# An antibody against a HicA family toxin

An arginine on a helix, next to a lysine, puts positive charge at the binding site of this type II toxin-antitoxin system HicA family toxin. Tyrosines on its strands and aliphatic residues in its loops offer less polar surfaces. The binder is an antibody Fv. All structures and binding effects here, however believable, come from computation and have not been measured.

Target sequence: MPTLDAKQTYKNLKKKGFEDSSNRSDDHKYLEFRHNGKVVLYTKISHGEKELGDSLIGQMKRQCKLEKSDFMDLANCPLSLENYLEKLRVQGLLDIGD

Starting design: VH: EVQLVESGGNLVQPGGSLRLSCEVSGFTIKDYAMSWVRQAPGQGLEWLSIINPVGLIYYAESVKDRFTISRPDSKNTLYLQMNSLRAEDTGTYFCARDSDLGVGDFAVWGQGTTVTVSS VL: DIQMTQSPSSLSASVGDRVTITCQASQDILDGLNWYQQKPGKAPKLLIYGADNLQTGVSSKFSGSGSGTHFTLTISSLQPEDIATYYCQQDHIFPLSFGGGTKVEIK

Computed backbone of the complex, before any changes:
């Protein structure tokens, strides 16, 4: 069962264009994904979490609108920002906030 | 213990306004996505609106421009301001909290409050 | 917008029967499909989330399957306490949408 390092996943998602949310929480770090100035989705990582197991990976992949393998590639770098945007575009997700 | 308690349902005339409240306990409201869902008598469920932890708000087309969802930071309460009410807005209004997943799977529900729009 | 079509709209089955309810989405929603049970006069209760994950505290007689556009809810052995209306709901793209419901009765 693959797992992800929580701190590394947070850093990797920020490298892919996710940004810290201005919404503050003592319990969670919220990451927003923006396209054309609008937030189109968000994900979260609990403070104090060391590893992301199957349950948390399942949560985050749904928040990121990806199948598990694509989410693992997003979190581990092989899925580029450009390809992520294309996956979102094909699903009609880049126009949610219009 | 997590609880959601709706209030404010009433009998109101067409064109009128009403504000529903959902008081929450056992969690911090801003940490979860919160929704309003309604059900007309004898009918199915209709999702109306959501406000999520990062402050995004969405509405169903049927209530867009007439209803406003809010959750003031200083209160553990979700509101639904309903304006320009129509007979088809009659029903039971549920407050629902998203699960830990945060995507729109409603794990916790209130008991509902009834709105009747009638002459 | 995503249309959710449930089948059947109602059914009658005997105690102990295996019951299957289907839900079809008008476009690919990956595994963003949830199932709810609602008894008359009560709030809905989440049974299955993410197509096939059993919610905490829900009986394992309920199971979900499917992905993409076709999903099923299965009740392995129908009992009187399972008389209810069951709804599917997609959470993949806003606006969120529910299926029309399936009323389950015992004959």

Numbering is sequential along each chain and follows no antibody scheme. Each round mutates the template, the best design so far, and is compared with it.

## The charged contacts and their neighbours

Round 1 combines heavy-chain D100W with light-chain Y49W and D91E. Heavy-chain D100 makes a backbone hydrogen bond with target K44. Light-chain Y49 grazes target R62, while light-chain D91 forms a salt bridge with it and a backbone bond with target K65.

The variant is predicted to bind more weakly and is dropped. The heavy-chain tryptophan lies against target H28 and K44, the light-chain one meets target Q59 and R62, and the glutamate preserves the aspartate's interactions. These contacts do not explain the decline.

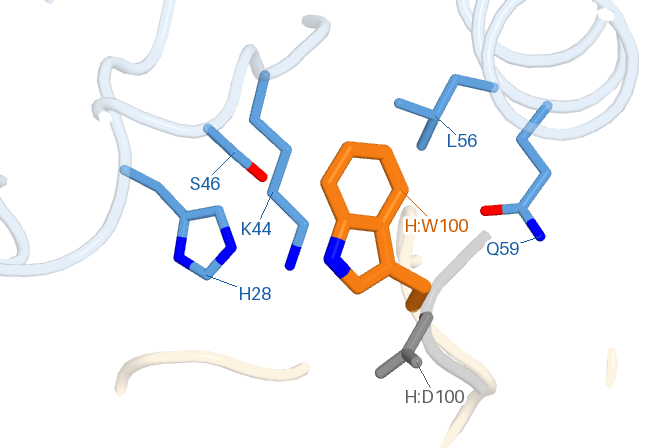
Heavy-chain D100W, with the old side chain gray, the new one orange, and target residues including H28, K44 and Q59 blue. Here and below, any dashes link polar atoms that lie close in one sampled model; a bond that most other predictions lack is treated as absent in the text.

Round 2 tries heavy-chain D31E and N52K with light-chain D31Y. The original residues, respectively, sit near the like-charged target D27, rest against target Y42 and pair with target K61.

The predicted effect is strongly negative, so the template stays. The variant cannot be placed reliably on the target, which leaves the cause open.

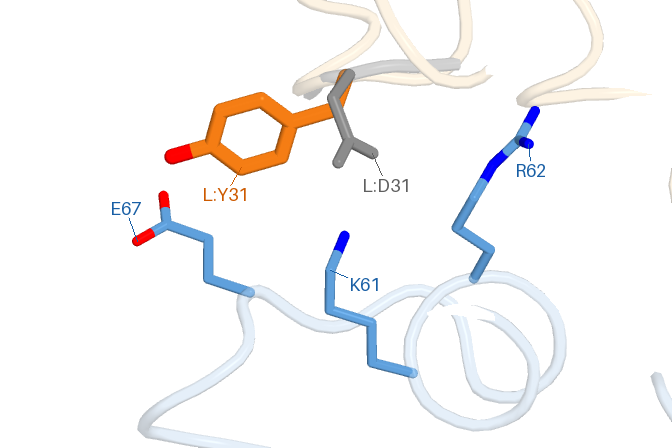
Light-chain D31Y, overlaid on the template's pose, with target K61, R62 and E67.

Round 3 brings heavy-chain D31R and Y58D and light-chain F94P. Heavy-chain D31 lies near target D27, heavy-chain Y58 leans on target I96, and light-chain F94 only brushes that isoleucine.

This design is predicted to bind more tightly and becomes the template. The arginine forms a salt bridge with target D27, the new aspartate has no lasting contact, and the proline skims target L93. The salt bridge is a tempting explanation, but simultaneous mutations cannot be credited separately.

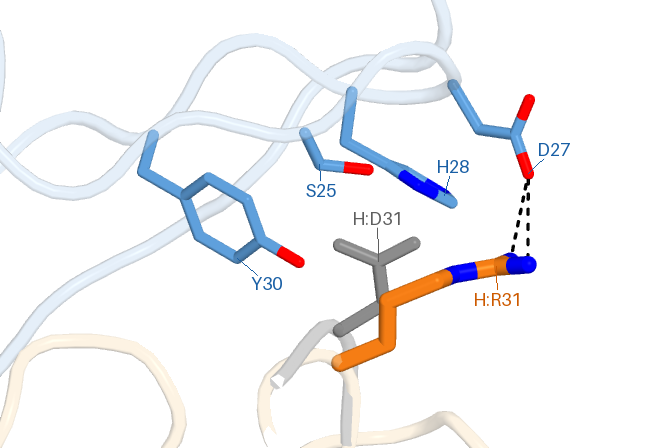
Heavy-chain D31R with target S25, D27, H28 and Y30.

Round 4 makes heavy-chain G102N and D105S and light-chain L30Y. The glycine has a backbone bond with target Y42, the aspartate just reaches target R62, and the leucine covers target L66 and E67.

Predicted binding is much weaker, and the mutations are discarded. The tyrosine retains the leucine's partners, but the asparagine makes only glancing contacts and the serine has no stable partner. A salt bridge from heavy-chain D100 to target K44 also goes. Possibly CDR-H3 fits poorly without its glycine.

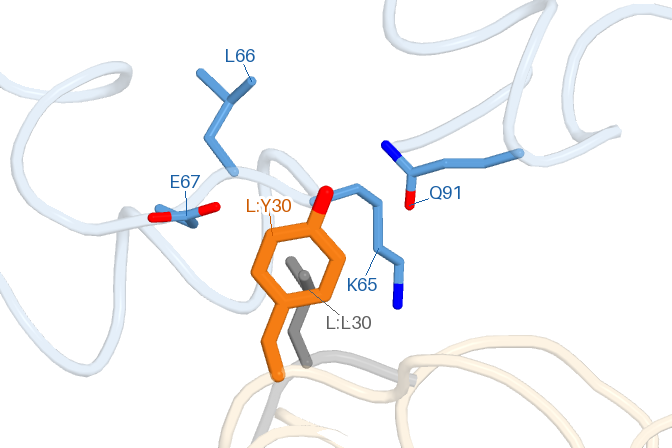
Light-chain L30Y beside target K65, L66, E67 and Q91.

Round 5 makes one reversion, heavy-chain R31D, replacing the arginine paired with target D27.

The predicted effect is positive, and the reversion is kept. The aspartate makes a backbone bond with target Y30, and heavy-chain K30 gains hydrogen bonds to target N23 and R24. Heavy-chain D100 switches from target K44 to Q59. Better seating of CDR-H1 may outweigh the lost salt bridge, and the gain in round 3 probably owes more to its other mutations.

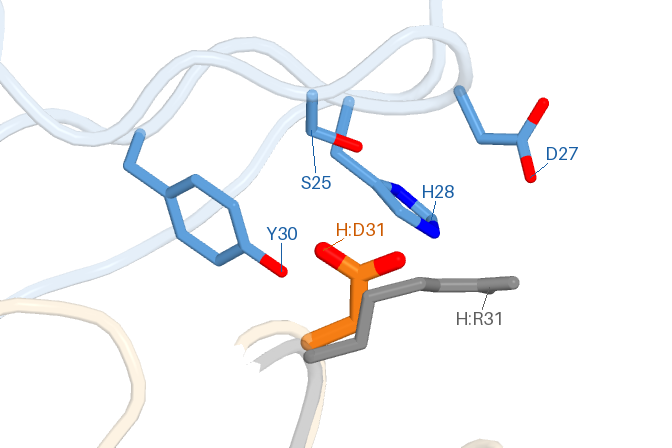
Heavy-chain R31D with target S25, D27, H28 and Y30.

## The helix carrying target K61 and R62

Round 6 tests light-chain D31L alone, at the aspartate that forms a salt bridge with target K61.

The variant is predicted to bind far more weakly and is set aside. Leucine hardly reaches target K61 and R62, and several CDR-H3 backbone bonds rearrange. Since leucine is close to aspartate in size but nonpolar, the likely loss is a negative charge facing this basic patch.

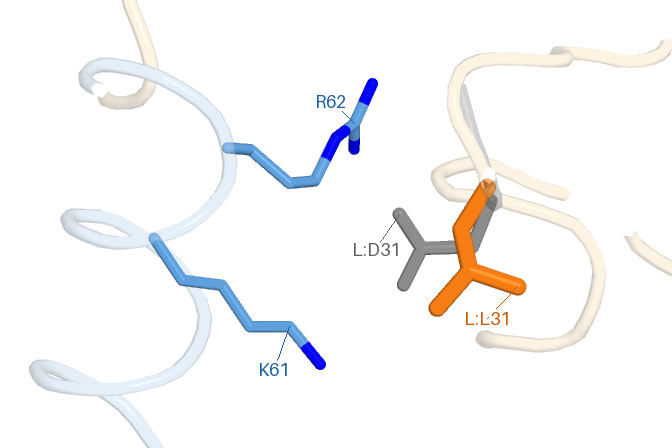
Light-chain D31L with target K61 and R62.

Round 7 joins heavy-chain G102R to light-chain I93L and P94D. In the template, the glycine has a backbone bond with target Q59, the isoleucine touches target L93, and the proline rests on target I96.

A large negative effect is predicted, leaving the template unchanged. The leucine still meets target L93, but the aspartate has no consistent contact and the arginine presses against target R62. Charge repulsion and lost nonpolar packing may both contribute.

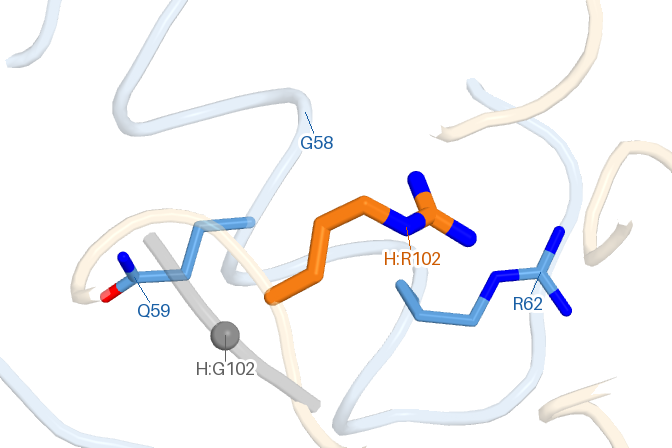
Heavy-chain G102R near target G58, Q59 and R62.

Round 8 introduces heavy-chain D58Y and L101G with light-chain Y49H. The aspartate has no regular partner, the leucine lies against target Q59 and makes a backbone bond with target R62, and the tyrosine grazes that arginine.

Tighter binding is predicted, and all three mutations enter the template. Heavy-chain Y58 contacts target I96 and hydrogen-bonds to the backbone of target V40. Heavy-chain G101 and G102 make backbone bonds with target Q63 and Y42, respectively, while the histidine makes no sustained contact. Salt bridges form from heavy-chain D100 to target K44 and from light-chain D31 to target R62. Both the restored ring and a more flexible CDR-H3 could help.

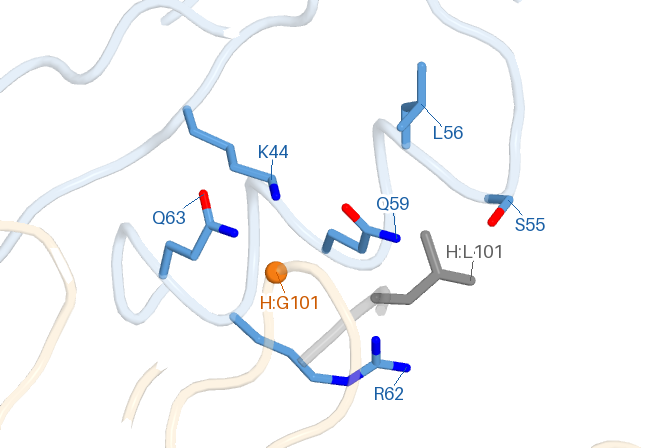
Heavy-chain L101G with target residues including K44, Q59, R62 and Q63.

## The nonpolar patch at target L93 and I96

Round 9 reverses light-chain position 94 with P94F. The proline sits against target I96.

The predicted effect is negative, so proline stays. Despite its size, phenylalanine finds no firm contact, and the bonds from heavy-chain D31 to target Y30 and heavy-chain Y58 to target V40 disappear. Proline restricts backbone motion and may hold CDR-L3 in a suitable shape.

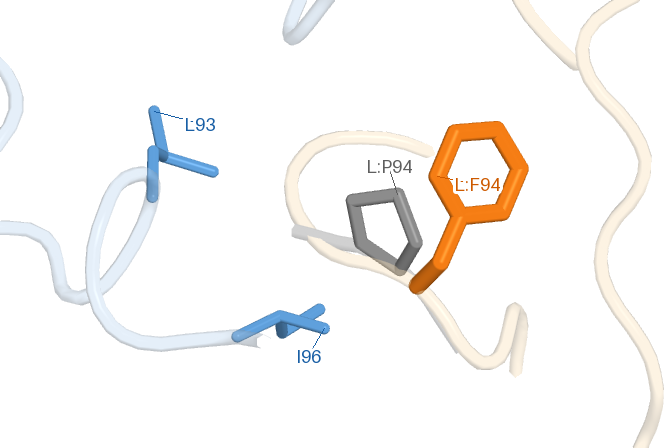
Light-chain P94F beside target L93 and I96.

## The strands bearing target Y30 and Y42

Round 10 makes heavy-chain P53N, D100E and G101S. The proline lies against target Y30 and Y42, with a backbone bond to target N23. The aspartate engages target K44 and Q59, and the glycine bonds to target Q63.

The design is predicted to bind more weakly and is not retained. Asparagine hydrogen-bonds to both tyrosines and serine preserves the glycine's bond, but glutamate has only a backbone bond with target K44. The new bonds may not repay the lost salt bridge and the accompanying loss of CDR-H1 backbone bonds.

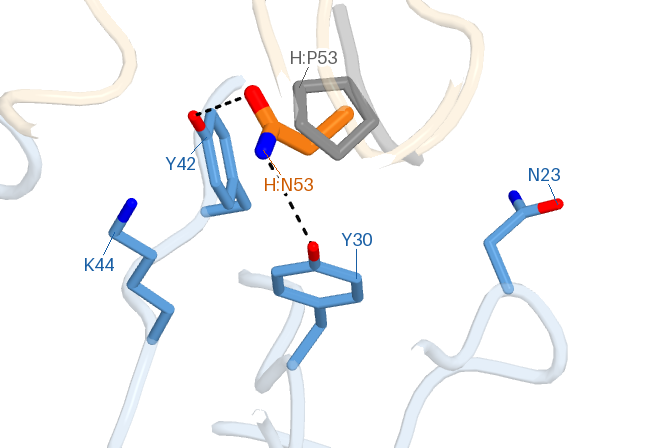
Heavy-chain P53N among target N23, Y30, Y42 and K44.

Round 11 combines heavy-chain P53W and L56Y with light-chain I93V. The proline contacts target N23, Y30 and Y42, the leucine target V39, and the isoleucine target L93.

The prediction is for weaker binding, and the template stands. Tryptophan spreads from the target's tyrosines to its Q63, the new tyrosine hydrogen-bonds to target N23 and E32, and valine touches target L93 and I96. CDR-H1 trades its bonds with target N23 and Y30 for contacts with target R24, suggesting that the added bulk displaces it.

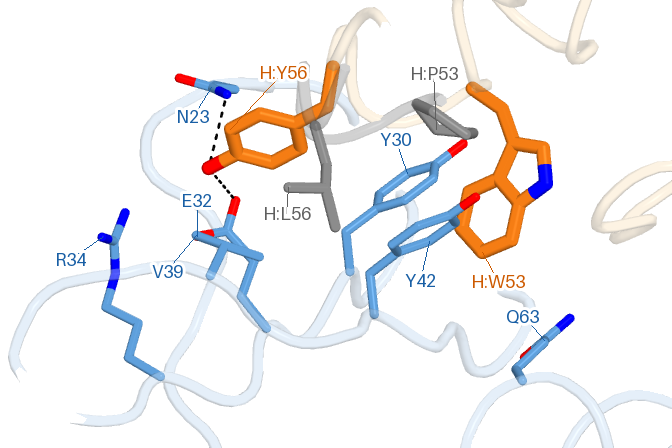
Heavy-chain P53W and L56Y with target residues including N23, Y30, E32 and Y42.

Round 12 tries heavy-chain D31R, V54Y and Y58L. The aspartate bonds to target Y30, the valine nestles against target Y30, E32 and Y42, and the tyrosine contacts target V40 and I96.

Here the predicted effect is strongly negative, and nothing is carried forward. Arginine hydrogen-bonds to target S25, the new tyrosine meets target V39 in place of Y30, and leucine keeps target I96 but loses the bond to V40. A poorer fit along the strands is a plausible cause.

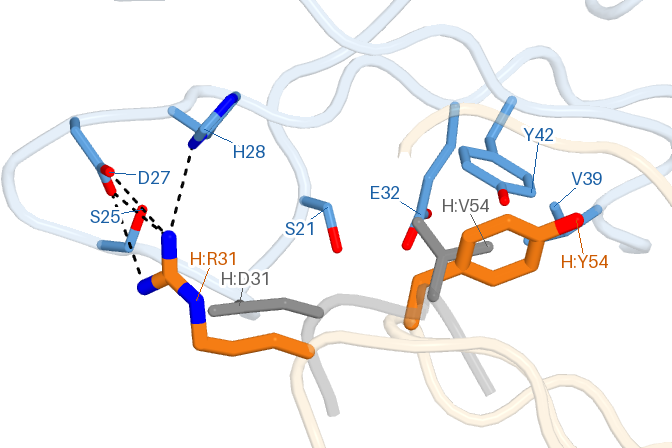
Heavy-chain V54Y and D31R with target residues including S25, E32, V39 and Y42.

## Across the strands and the helix

Round 13 changes CDR-H3 through heavy-chain D100T, G102N and V103L. The aspartate engages target K44 and Q59, the glycine bonds to target Y42, and the valine abuts target Q63.

The variant is predicted to bind more weakly and is dropped. Threonine retains both partners without the salt bridge, asparagine lies against target Q63, and leucine moves to target R62. Heavy-chain G101 takes over the bond to target Y42. Losing charge and loop flexibility may both matter.

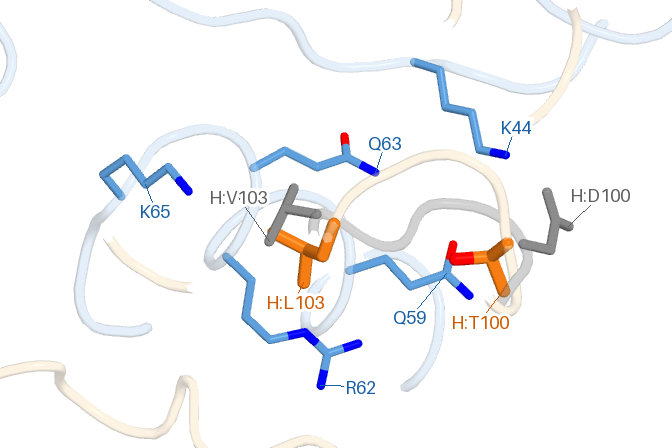
Heavy-chain V103L and D100T with target K44, Q59, R62, Q63 and K65.

Round 14 pairs heavy-chain V54P with light-chain L30I and D31G. The valine touches target Y30, E32 and Y42, the leucine covers target L66 and E67, and the aspartate forms salt bridges with target K61 and R62.

Much weaker binding is predicted, so the template is kept. Proline retains only target Y42, isoleucine preserves the leucine's contacts, and glycine loses hold of the target. The missing charge is a likely contributor, given round 6, though reduced packing could add to it.

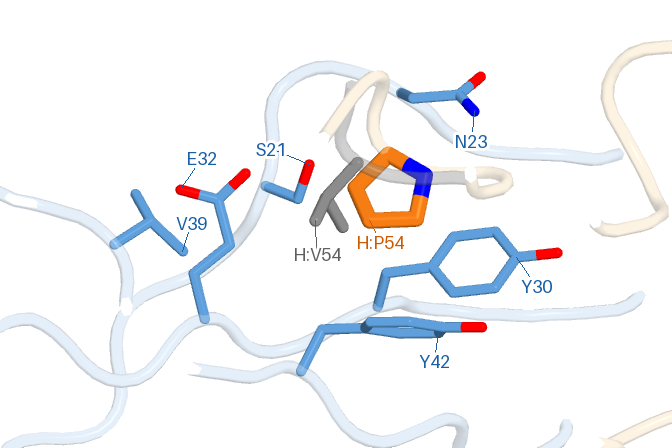
Heavy-chain V54P with target residues including Y30, E32 and Y42.

Round 15 makes light-chain G50Q, at a glycine in faint contact with target R62.

Predicted binding is essentially unchanged, and the mutation is not adopted. Glutamine settles against target R62, while light-chain D31 loses its salt bridge to that arginine. The two changes may cancel.

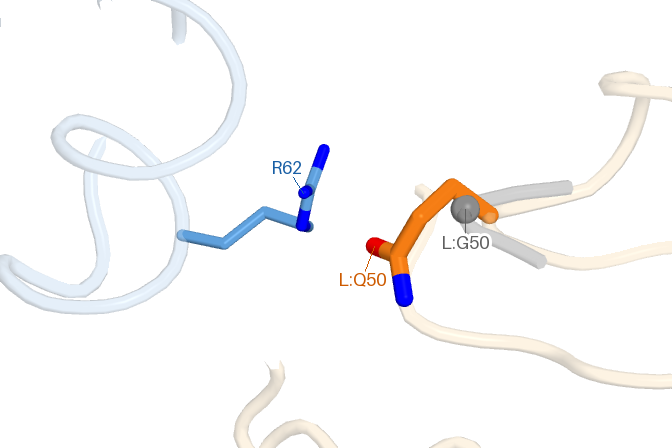
Light-chain G50Q beside target R62.

## The whole interface

The best design is the template from round 8, predicted to bind far more tightly than the start, with a confidently modelled interface. Its net mutations are heavy-chain L101G and light-chain Y49H and F94P.

Final design: VH: EVQLVESGGNLVQPGGSLRLSCEVSGFTIKDYAMSWVRQAPGQGLEWLSIINPVGLIYYAESVKDRFTISRPDSKNTLYLQMNSLRAEDTGTYFCARDSDGGVGDFAVWGQGTTVTVSS VL: DIQMTQSPSSLSASVGDRVTITCQASQDILDGLNWYQQKPGKAPKLLIHGADNLQTGVSSKFSGSGSGTHFTLTISSLQPEDIATYYCQQDHIPPLSFGGGTKVEIK

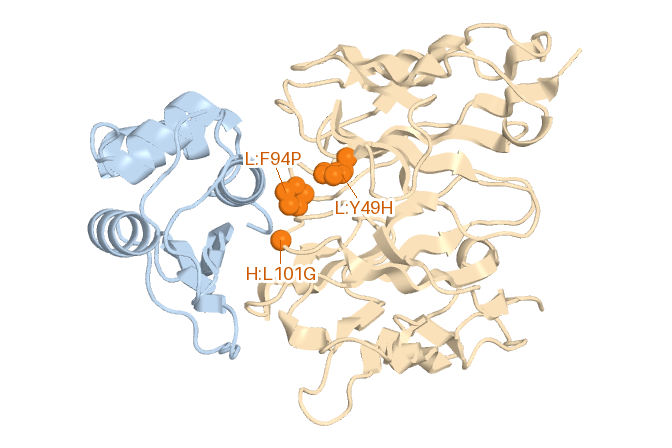
The final complex, with the target pale blue, the binder pale orange and side chains that differ from the start as orange spheres.

The predictions favor an aspartate at light-chain 31 facing target K61 and R62, a proline at light-chain 94 against target I96, and aspartate over arginine at heavy-chain 31. Single mutations support each of these choices.

With less certainty, because the mutations come in groups, they favor compact nonpolar heavy-chain P53 and V54 against target Y30 and Y42, and heavy-chain Y58 for both packing and hydrogen bonding. In CDR-H3, they prefer acidic heavy-chain D100 near target K44, followed by two glycines that bond through the backbone.

The changes to avoid, on these predictions, are removing the charge at light-chain 31, replacing the glycine at heavy-chain 102, and crowding the target's tyrosines with large rings. This site appears to want well-seated loops and well-placed acidic residues more than extra bulk.